# Side-chain substitutions in a minibinder against 8-oxo-dGTP diphosphatase

The target is an 8-oxo-dGTP diphosphatase from Acidobacteriota, a member of an enzyme family that hydrolyses oxidized guanine nucleotides before they can enter DNA.

Target sequence: MREEPQDRVDIALAIPYRDGRFLVARRAEGLHLAGHWEFPGGKVEPGEEPAVAARRELTEETGLIAGELEPLVVVLHDYTEAPLRFHVFVARDPGGDVSMDSTREHKWLALEELKTLPMPAANAQMLRALRWRVGGR

Starting binder sequence: MEEEIEKAKEEFKKVMEELEEEIKKLLDKKGRYSKAAFLPGYLPVKYEDIMEIEDDEKKLKKLKKLTEKAKKALEKLKASQ

The predicted pose of the binder on its target:
């Protein structure tokens, strides 16, 4: 029973949403869960707010410019190497066009298509929350 | 009982729409967020779990309790803005 939170690595994700589709990219070979698909994001830097990190990582990785970031869900996940805390946002109608490293496969997929991809286990709760956010309106 | 469950589902959805609207205002005003800002993503996951319950009496009770939690969160957010 935990009274104090574990030291967790804070990860910020920005899920781009445009025209009914979400952007995902395939994890590079040599990384944990290589071949799995993930949303844009990365570590929150010391002193950085998670929303700021999500916006920064989105642009760095994809070239997209987030206008409004909507908080979606916080997901805790304990990988064997590190306990993680995901701060998940939706980047609705981002500006620009995708400009990614040519070695990174990426796709714009509808929610139902995302369910068929190999994605990290932590993403399950994110997809459930996305269904409500975009399907329940 | 089925009618009561449907009414409770509608009430939850209405409260969630208001909660989402208030959270949107919060994000527009500040770069920081509270744990409450993520309730619109968390509460629907709990709602889906409740919908898996076979016992209608238990389902209704839990659904009403979840809706009250959402209403309290909404009131707290409105008071903070």
């Amino acid at each position: 029973m935990r009274e104090e939170p574990q030291d967790r690595v804070d990860i910020a994700l920005a899920i781009p949403y445009r025209d009914g589709r979400f952007l995902v990219a395939r994890r590079a070979e040599g990384l944990h869960l290589a071949g799995h698909w993930e949303f844009p994001g990365g570590k929150v830097e010391p002193g950085e707010e998670p929303a700021v990190a999500a916006r920064r990582e989105l642009t760095e990785e994809t070239g997209l410019i987030a206008g409004e970031l909507e908080p979606l869900v916080v997901v805790l996940h304990d990988y064997t190497e590190a306990p993680l805390r995901f701060h998940v946002f939706v980047a609705r109608d981002p500006g620009g066009d995708v400009s990614m490293d040519s070695t990174r496969e990426h796709k714009w997929l509808a929610l139902e298509e995302l369910k068929t991809l190999p994605m990290p286990a932590a993403n399950a709760q994110m997809l459930r929350a996305l269904r409500w956010r975009v399907g329940g309106r | 009982m089925e009618e009561e469950i449907e009414k409770a589902k509608e009430e939850f959805k209405k409260v969630m729409e208001e909660l989402e609207e208030e959270i949107k205002k919060l994000l527009d005003k500040k770069g920081r967020y509270s744990k409450a800002a993520f309730l619109p993503g968390y509460l629907p996951v709990k709602y889906e779990d409740i919908m898996e319950i076979e016992d209608d009496e238990k389902k209704l009770k839990k659904l009403k309790k979840l809706t009250e939690k959402a209403k309290k969160a909404l009131e707290k957010l409105k008071a903070s803005q």

The site spans two kinds of target surface. Strand residues Pro71, Leu72, Val73, Val74, Val88 and Phe89 form a hydrophobic patch. A helix contributes Gln125, Arg128, Ala129, Arg131 and Trp132, followed by Gly136 and Arg137 in a loop.

The binder has 81 residues and three helices. Initially, its Tyr33, Ala37 and Phe38 lie on the strand patch, while its Phe12, Met16, Pro44 and Tyr47 gather around target Trp132. Binder Glu48 and Asp49 form salt bridges with the arginines of the target helix.

All structures and effects here are computed, not measured, and each outcome reflects how a structure prediction model rates the interface. Every variant is built on and compared with the baseline, the best design up to that point. All substitutions are in the binder.

## 1. I23K/K24T/A37P

With I23K/K24T/A37P, the variant ranks worse than the starting design and is dropped. It has no reliably predicted binding position, so its contacts are unknown. In the baseline, binder Ala37 rests on target Pro71, which binder Ile23 only grazes, and binder Lys24 has no consistent partner. Proline could distort helix 2, and Lys23 could bring charge to a hydrophobic edge, but these effects cannot be separated.

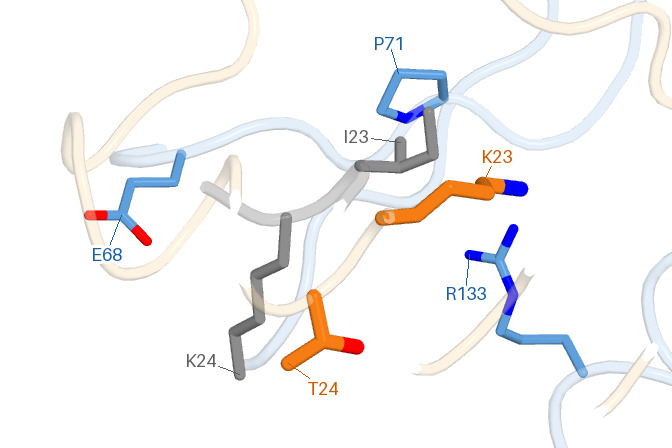
I23K and K24T are shown with target Glu68, Pro71 and Arg133, with old side chains in gray, new ones in orange and target residues in blue. Only one of the repeated predictions is pictured each time, with dashes for its possible hydrogen bonds; the discussion ignores those that don't recur across predictions.

## 2. K24H/Y42D/P44A

The modelled interface improves with K24H/Y42D/P44A, which becomes the baseline. Binder Ala44 keeps proline's contact with target Trp132, Asp42 only brushes target Val73, much as tyrosine did, and position 24 remains unengaged. Binder Tyr33 gains packing against target Ala51 and Leu69 and a hydrogen bond to the Leu69 backbone, while binder Val45 loses its hold on target Arg128. Removing proline may let helix 2 settle more favorably, although no substitution is tested alone.

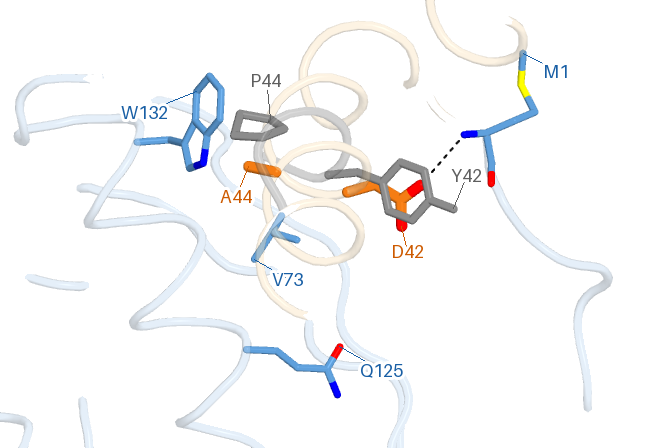
Y42D and P44A are shown with target Met1, Val73, Gln125 and Trp132.

## 3. K46Q

K46Q leaves computed binding essentially unchanged and is not kept. Neither lysine nor glutamine at this helix 2 position makes lasting contact with the target, so the charge appears dispensable. Elsewhere, binder Lys13 gains a hydrogen bond to the backbone of target Arg137, and binder Glu48 loses one to target Trp132.

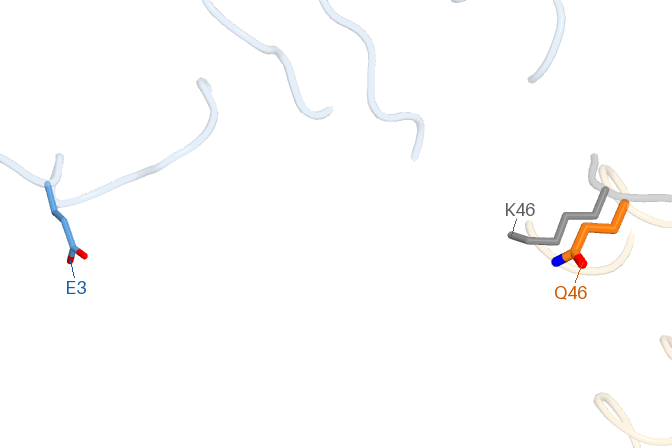
K46Q is shown with target Glu3.

## 4. R32H/A44I/K46H

Computed binding goes down with R32H/A44I/K46H, and the baseline stands. Histidine at binder loop position 32 gives up arginine's salt bridge to target Glu68, and neighboring Tyr33 loses its contacts with target Ala51 and Leu69. Binder Ile44 still meets target Trp132, while His46 has no regular partner. The larger, branched isoleucine may fit less well than alanine, but the loop changes could also contribute.

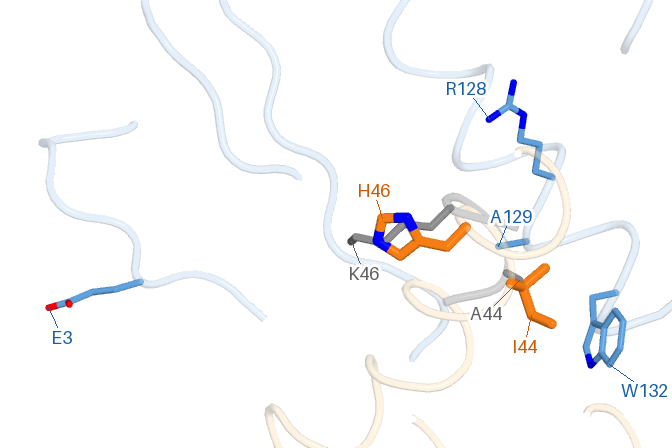
A44I and K46H are shown with target Glu3, Arg128, Ala129 and Trp132.

## 5. M16E/Y33F/K76D

The M16E/Y33F/K76D variant ranks worse and is discarded. Binder Phe33 still packs against target Pro71 and Phe89, but loses Ala51 and Leu69 and lacks the hydroxyl for the Leu69 backbone hydrogen bond. Binder Glu16 stays against target Trp132 and adds a salt bridge to target Arg137, while position 76 in helix 3 remains out of contact. A carboxylate beside the tryptophan ring may be a poor replacement for hydrophobic methionine, even with a new ionic partner.

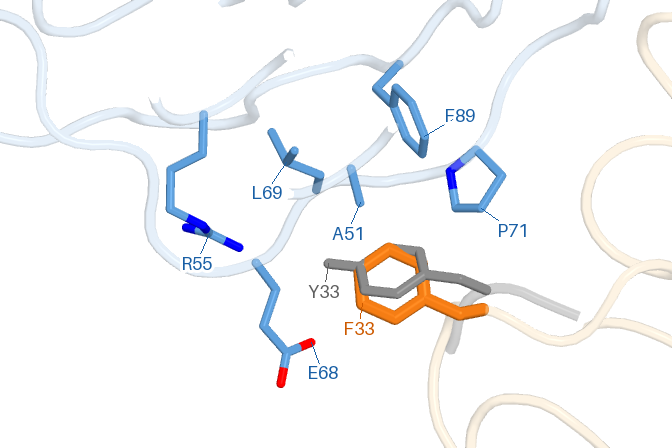
Y33F is shown with target Ala51, Arg55, Glu68, Leu69, Pro71 and Phe89.

## 6. V45P

V45P makes the modelled interface deteriorate sharply and is rejected. Binder Val45 packs against target Gln125 in the baseline, whereas the proline variant cannot be placed on the target with confidence. Proline has no backbone NH for helical hydrogen bonding, so it probably disturbs helix 2 where it meets the target helix. The starting design accommodates proline at position 44, suggesting that the cost depends on exact placement.

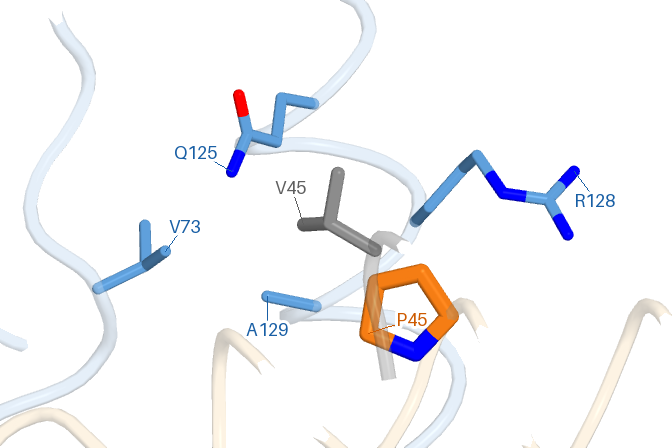
V45P is shown with target Val73, Gln125, Arg128 and Ala129.

## 7. K35A

The ranking holds about level with K35A, so the baseline is retained. Neither side chain at this helix 2 position engages the target consistently. Binder Val45 picks up target Arg128 and Ala129, while binder Tyr33 loses packing on target Leu69 and binder Glu48 loses its hydrogen bond to target Trp132. Such contacts can evidently shift with little net effect.

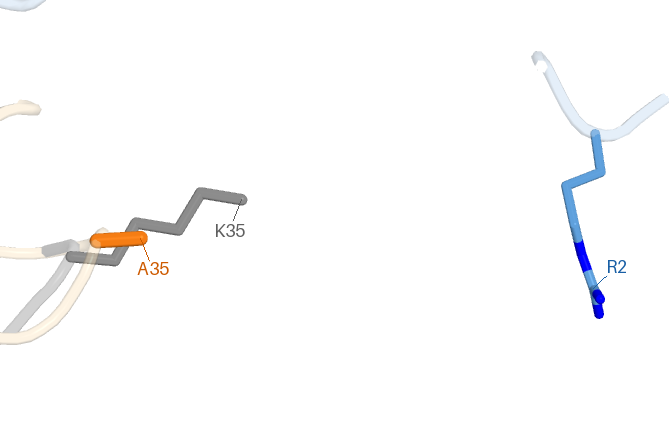
K35A is shown with target Arg2.

## 8. R32Q/D49K

R32Q/D49K has no clear effect on computed binding and is not carried forward. Binder Gln32 loses the salt bridge to target Glu68, and binder Lys49 merely packs against target Arg128, where aspartate formed a salt bridge. Binder Tyr33 also loses target Ala51 and Leu69.

New packing of binder Val45 on target Arg128 and Ala129, and of binder Glu48 on target Arg131, may compensate. Neither lost salt bridge appears essential, and the loop contacts alone are unlikely to explain variants 4 and 5.

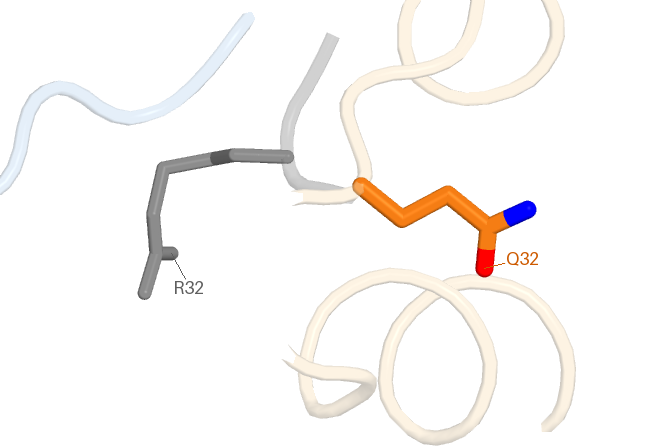
R32Q is shown with the old binder laid onto the new pose and no target residue close enough to draw.

## 9. E20K/R32L

For E20K/R32L, the modelled interface deteriorates, and the variant is set aside. In helix 1, binder Lys20 exchanges glutamate's salt bridge with target Arg137 for a hydrogen bond to the backbone of target Trp132. Binder Leu32 loses target Glu68. Since variant 8 tolerates that loss, placing a positive charge near Arg137 is the likelier cause, though an effect of leucine itself remains possible.

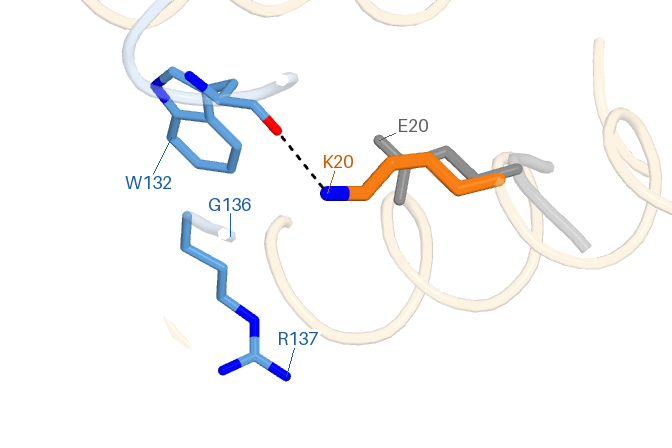
E20K is shown with target Trp132, Gly136 and Arg137.

## 10. E48Y

E48Y makes computed binding go up substantially and gives a new baseline. Binder Glu48 had packed against target Arg128, with a salt bridge to Arg131 and a hydrogen bond to Trp132. Tyrosine instead packs against all of these side chains. Binder Glu20 now hydrogen-bonds to target Trp132, and binder Val45 gains contact with target Arg128.

The gain belongs to this single substitution. An aromatic ring offers a broad face to tryptophan and can form cation–π interactions with arginine, which plausibly outweighs an exposed salt bridge.

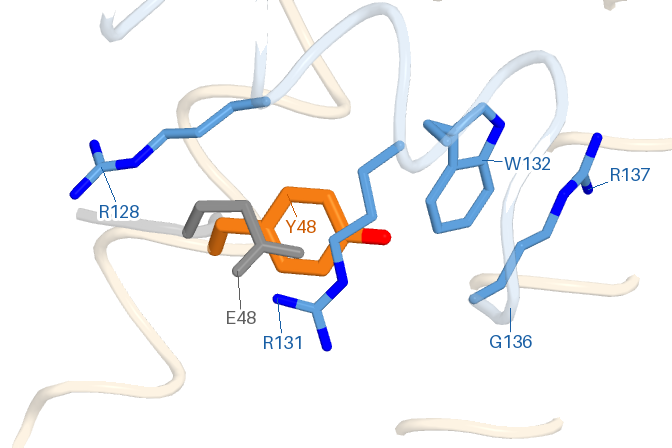
E48Y is shown with target Arg128, Arg131, Trp132, Gly136 and Arg137.

## 11. F12Y/E20L/F38L

With F12Y/E20L/F38L, the design ranks far worse and is dropped. No dependable bound arrangement emerges. In the baseline, binder Phe38 covers target Pro71, Val73, Val74 and Phe89, binder Phe12 lies against target Trp132, and binder Glu20 makes polar contacts with target Trp132 and Arg137. Leucine probably covers less of the strand patch at position 38 and cannot make those polar contacts at position 20. With both target surfaces affected, the loss cannot be assigned to one substitution.

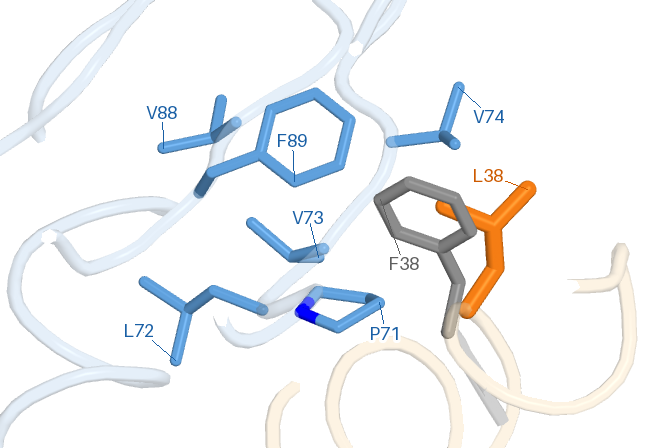
F38L is shown with target Pro71, Leu72, Val73, Val74, Val88 and Phe89, with the variant laid onto the earlier design's pose.

## 12. M16W/Y33V

Computed binding goes down steeply with M16W/Y33V, leaving the baseline in place. Binder Tyr33 had reached target Ala51, Leu69 and Phe89, whereas the short valine only skims target Pro71. Binder Trp16 contacts target Trp132 and Arg137, but binder Glu20 loses its hydrogen bond to Trp132. Lost aromatic coverage at position 33 is a plausible cause, and crowding by the new tryptophan may add to it.

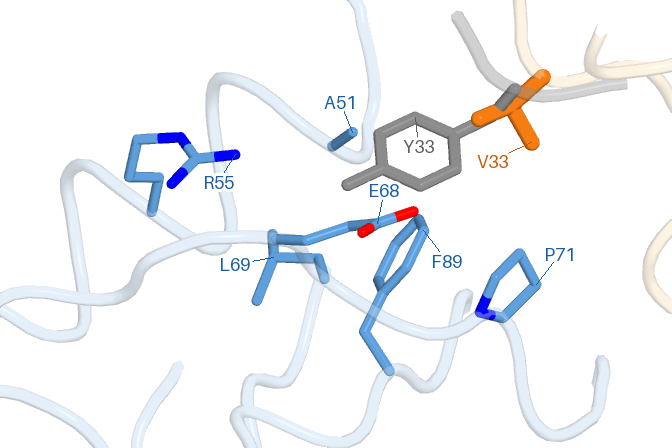
Y33V is shown with target Ala51, Arg55, Glu68, Leu69, Pro71 and Phe89.

## 13. K30L/D49E

The K30L/D49E variant ranks better and becomes the baseline. Binder Glu49 preserves the salt bridge to target Arg128 and adds packing against it. Position 30 in helix 1 makes no sustained contact as either lysine or leucine. Glutamate's extra methylene may help it lie along the arginine, though Leu30 could act indirectly. Lysine at position 49 also packs there and is tolerated in variant 8, so reach may matter alongside charge.

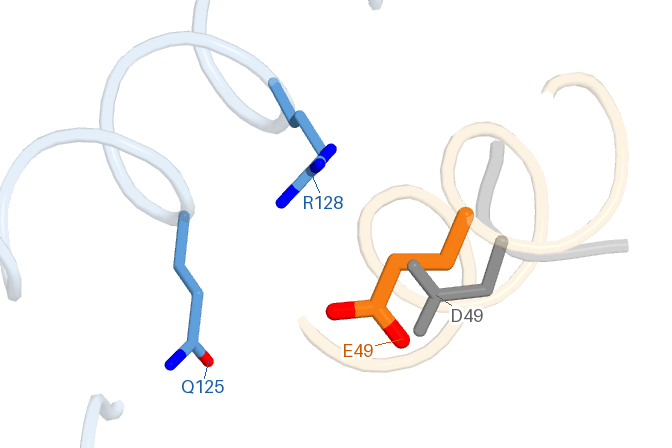
D49E is shown with target Gln125 and Arg128.

## 14. H24K/K69E/K76E

The modelled interface is about as good with H24K/K69E/K76E, and the substitutions are not adopted. None of these binder positions holds a contact with the target before or after, although binder Lys13 gains packing on target Arg137. The charge reversals in helix 3 appear tolerated. The return to Lys24 also suggests that histidine contributed little in variant 2.

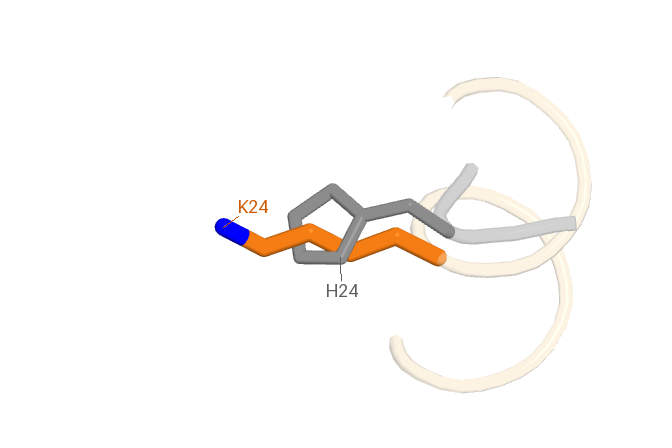
H24K is shown with no target residue close enough to draw.

## 15. S34F

S34F causes a large drop in computed binding and is rejected. Binder Ser34, in the loop before helix 2, has no stable target contact, whereas phenylalanine packs against target Pro71. Binder Tyr33, Ala37 and Phe38 all lose Pro71, and binder Leu27 and Leu39 contact it instead. The bulky ring seems to displace a better arrangement, showing how a new hydrophobic contact can cost more than it adds.

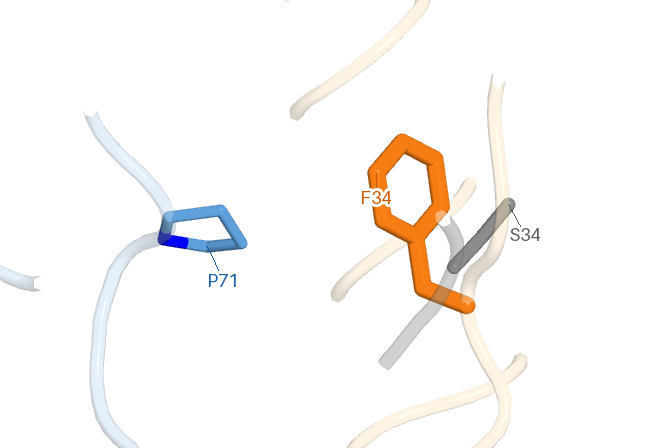
S34F is shown with target Pro71.

## 16. S34A/D42Y/Y48L

The modelled interface deteriorates markedly with S34A/D42Y/Y48L, and the baseline stays. Binder Leu48 retains target Arg128 and Arg131 but loses Trp132. Binder Tyr42 only grazes target Val73 and gives up the hydrogen bond that Asp42 makes to the target Val74 backbone in this baseline. Binder Ala34, like serine, remains unengaged. The result fits a preference for an aromatic ring at position 48 and a small polar residue at 42, without isolating either.

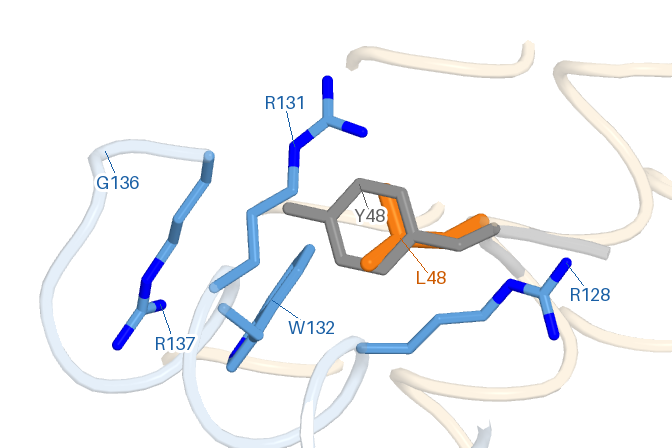
Y48L is shown with target Arg128, Arg131, Trp132, Gly136 and Arg137.

## 17. S34F/K58E

The S34F/K58E variant ranks much worse and is not kept. Binder Phe34 makes only marginal contact with target Pro71, yet binder Tyr33, Ala37 and Phe38 again lose that residue to Leu27 and Leu39. Position 58 in helix 3 has no consistent partner with either charge. The resemblance to variant 15 points to Phe34 as the main cause.

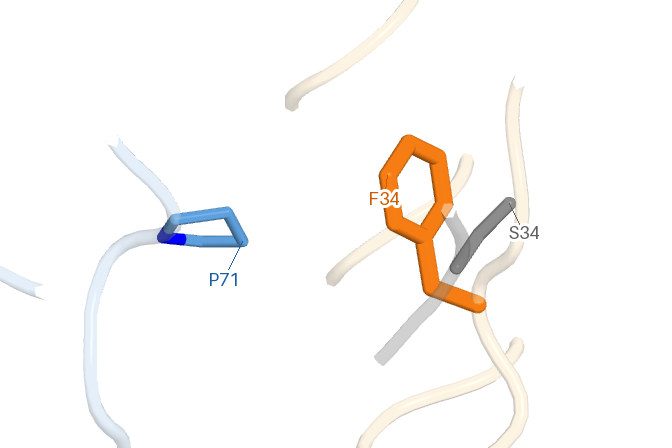
S34F is shown with target Pro71.

## Final design

The best design is variant 13, which carries K24H/K30L/Y42D/P44A/E48Y/D49E. It ranks far better than the starting design, and its interface is predicted with confidence.

Final binder sequence: MEEEIEKAKEEFKKVMEELEEEIHKLLDKLGRYSKAAFLPGDLAVKYYEIMEIEDDEKKLKKLKKLTEKAKKALEKLKASQ

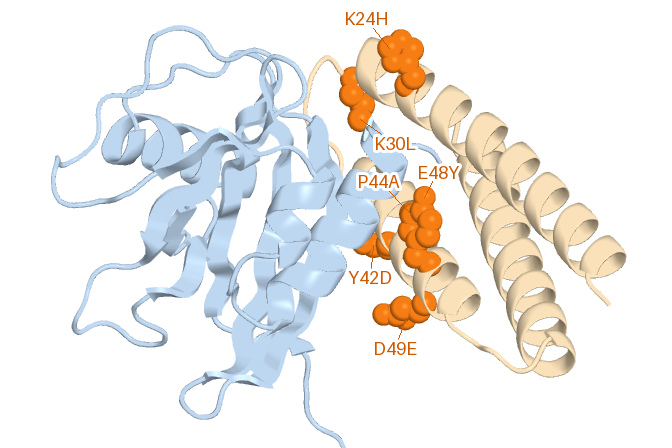
The final complex is shown with the target in pale blue, the binder in pale orange and side chains that differ from the start as orange spheres.

## What the predictions favor

On the target's strand patch, the predictions favor aromatic coverage. Binder Phe38 spans target Pro71 through Val74 and reaches Phe89, supported by binder Tyr33 and Ala37. At the edge, binder Asp42 hydrogen-bonds to the target Val74 backbone. Support for these choices comes from their contacts and from combined substitutions.

On the target helix, the clearest preference is tyrosine at binder position 48, lying against target Arg128, Arg131 and Trp132. Binder Phe12, Met16, Ala44 and Tyr47 complete a hydrophobic surround for Trp132, and binder Val45 packs against target Gln125, Arg128 and Ala129. Acidic residues suit the rim, where binder Glu20 pairs with target Arg137 and binder Glu49 and Glu52 pair with target Arg128, although the charge at 49 appears negotiable.

The predictions most clearly disfavor proline at binder position 45 and phenylalanine at 34. Less directly, they argue against proline at 37, smaller side chains at 33, 38 or 48, and a positive charge at 20. The substitutions tested at binder positions 35, 46 and 69, which lack steady target contacts, offer no predicted gain.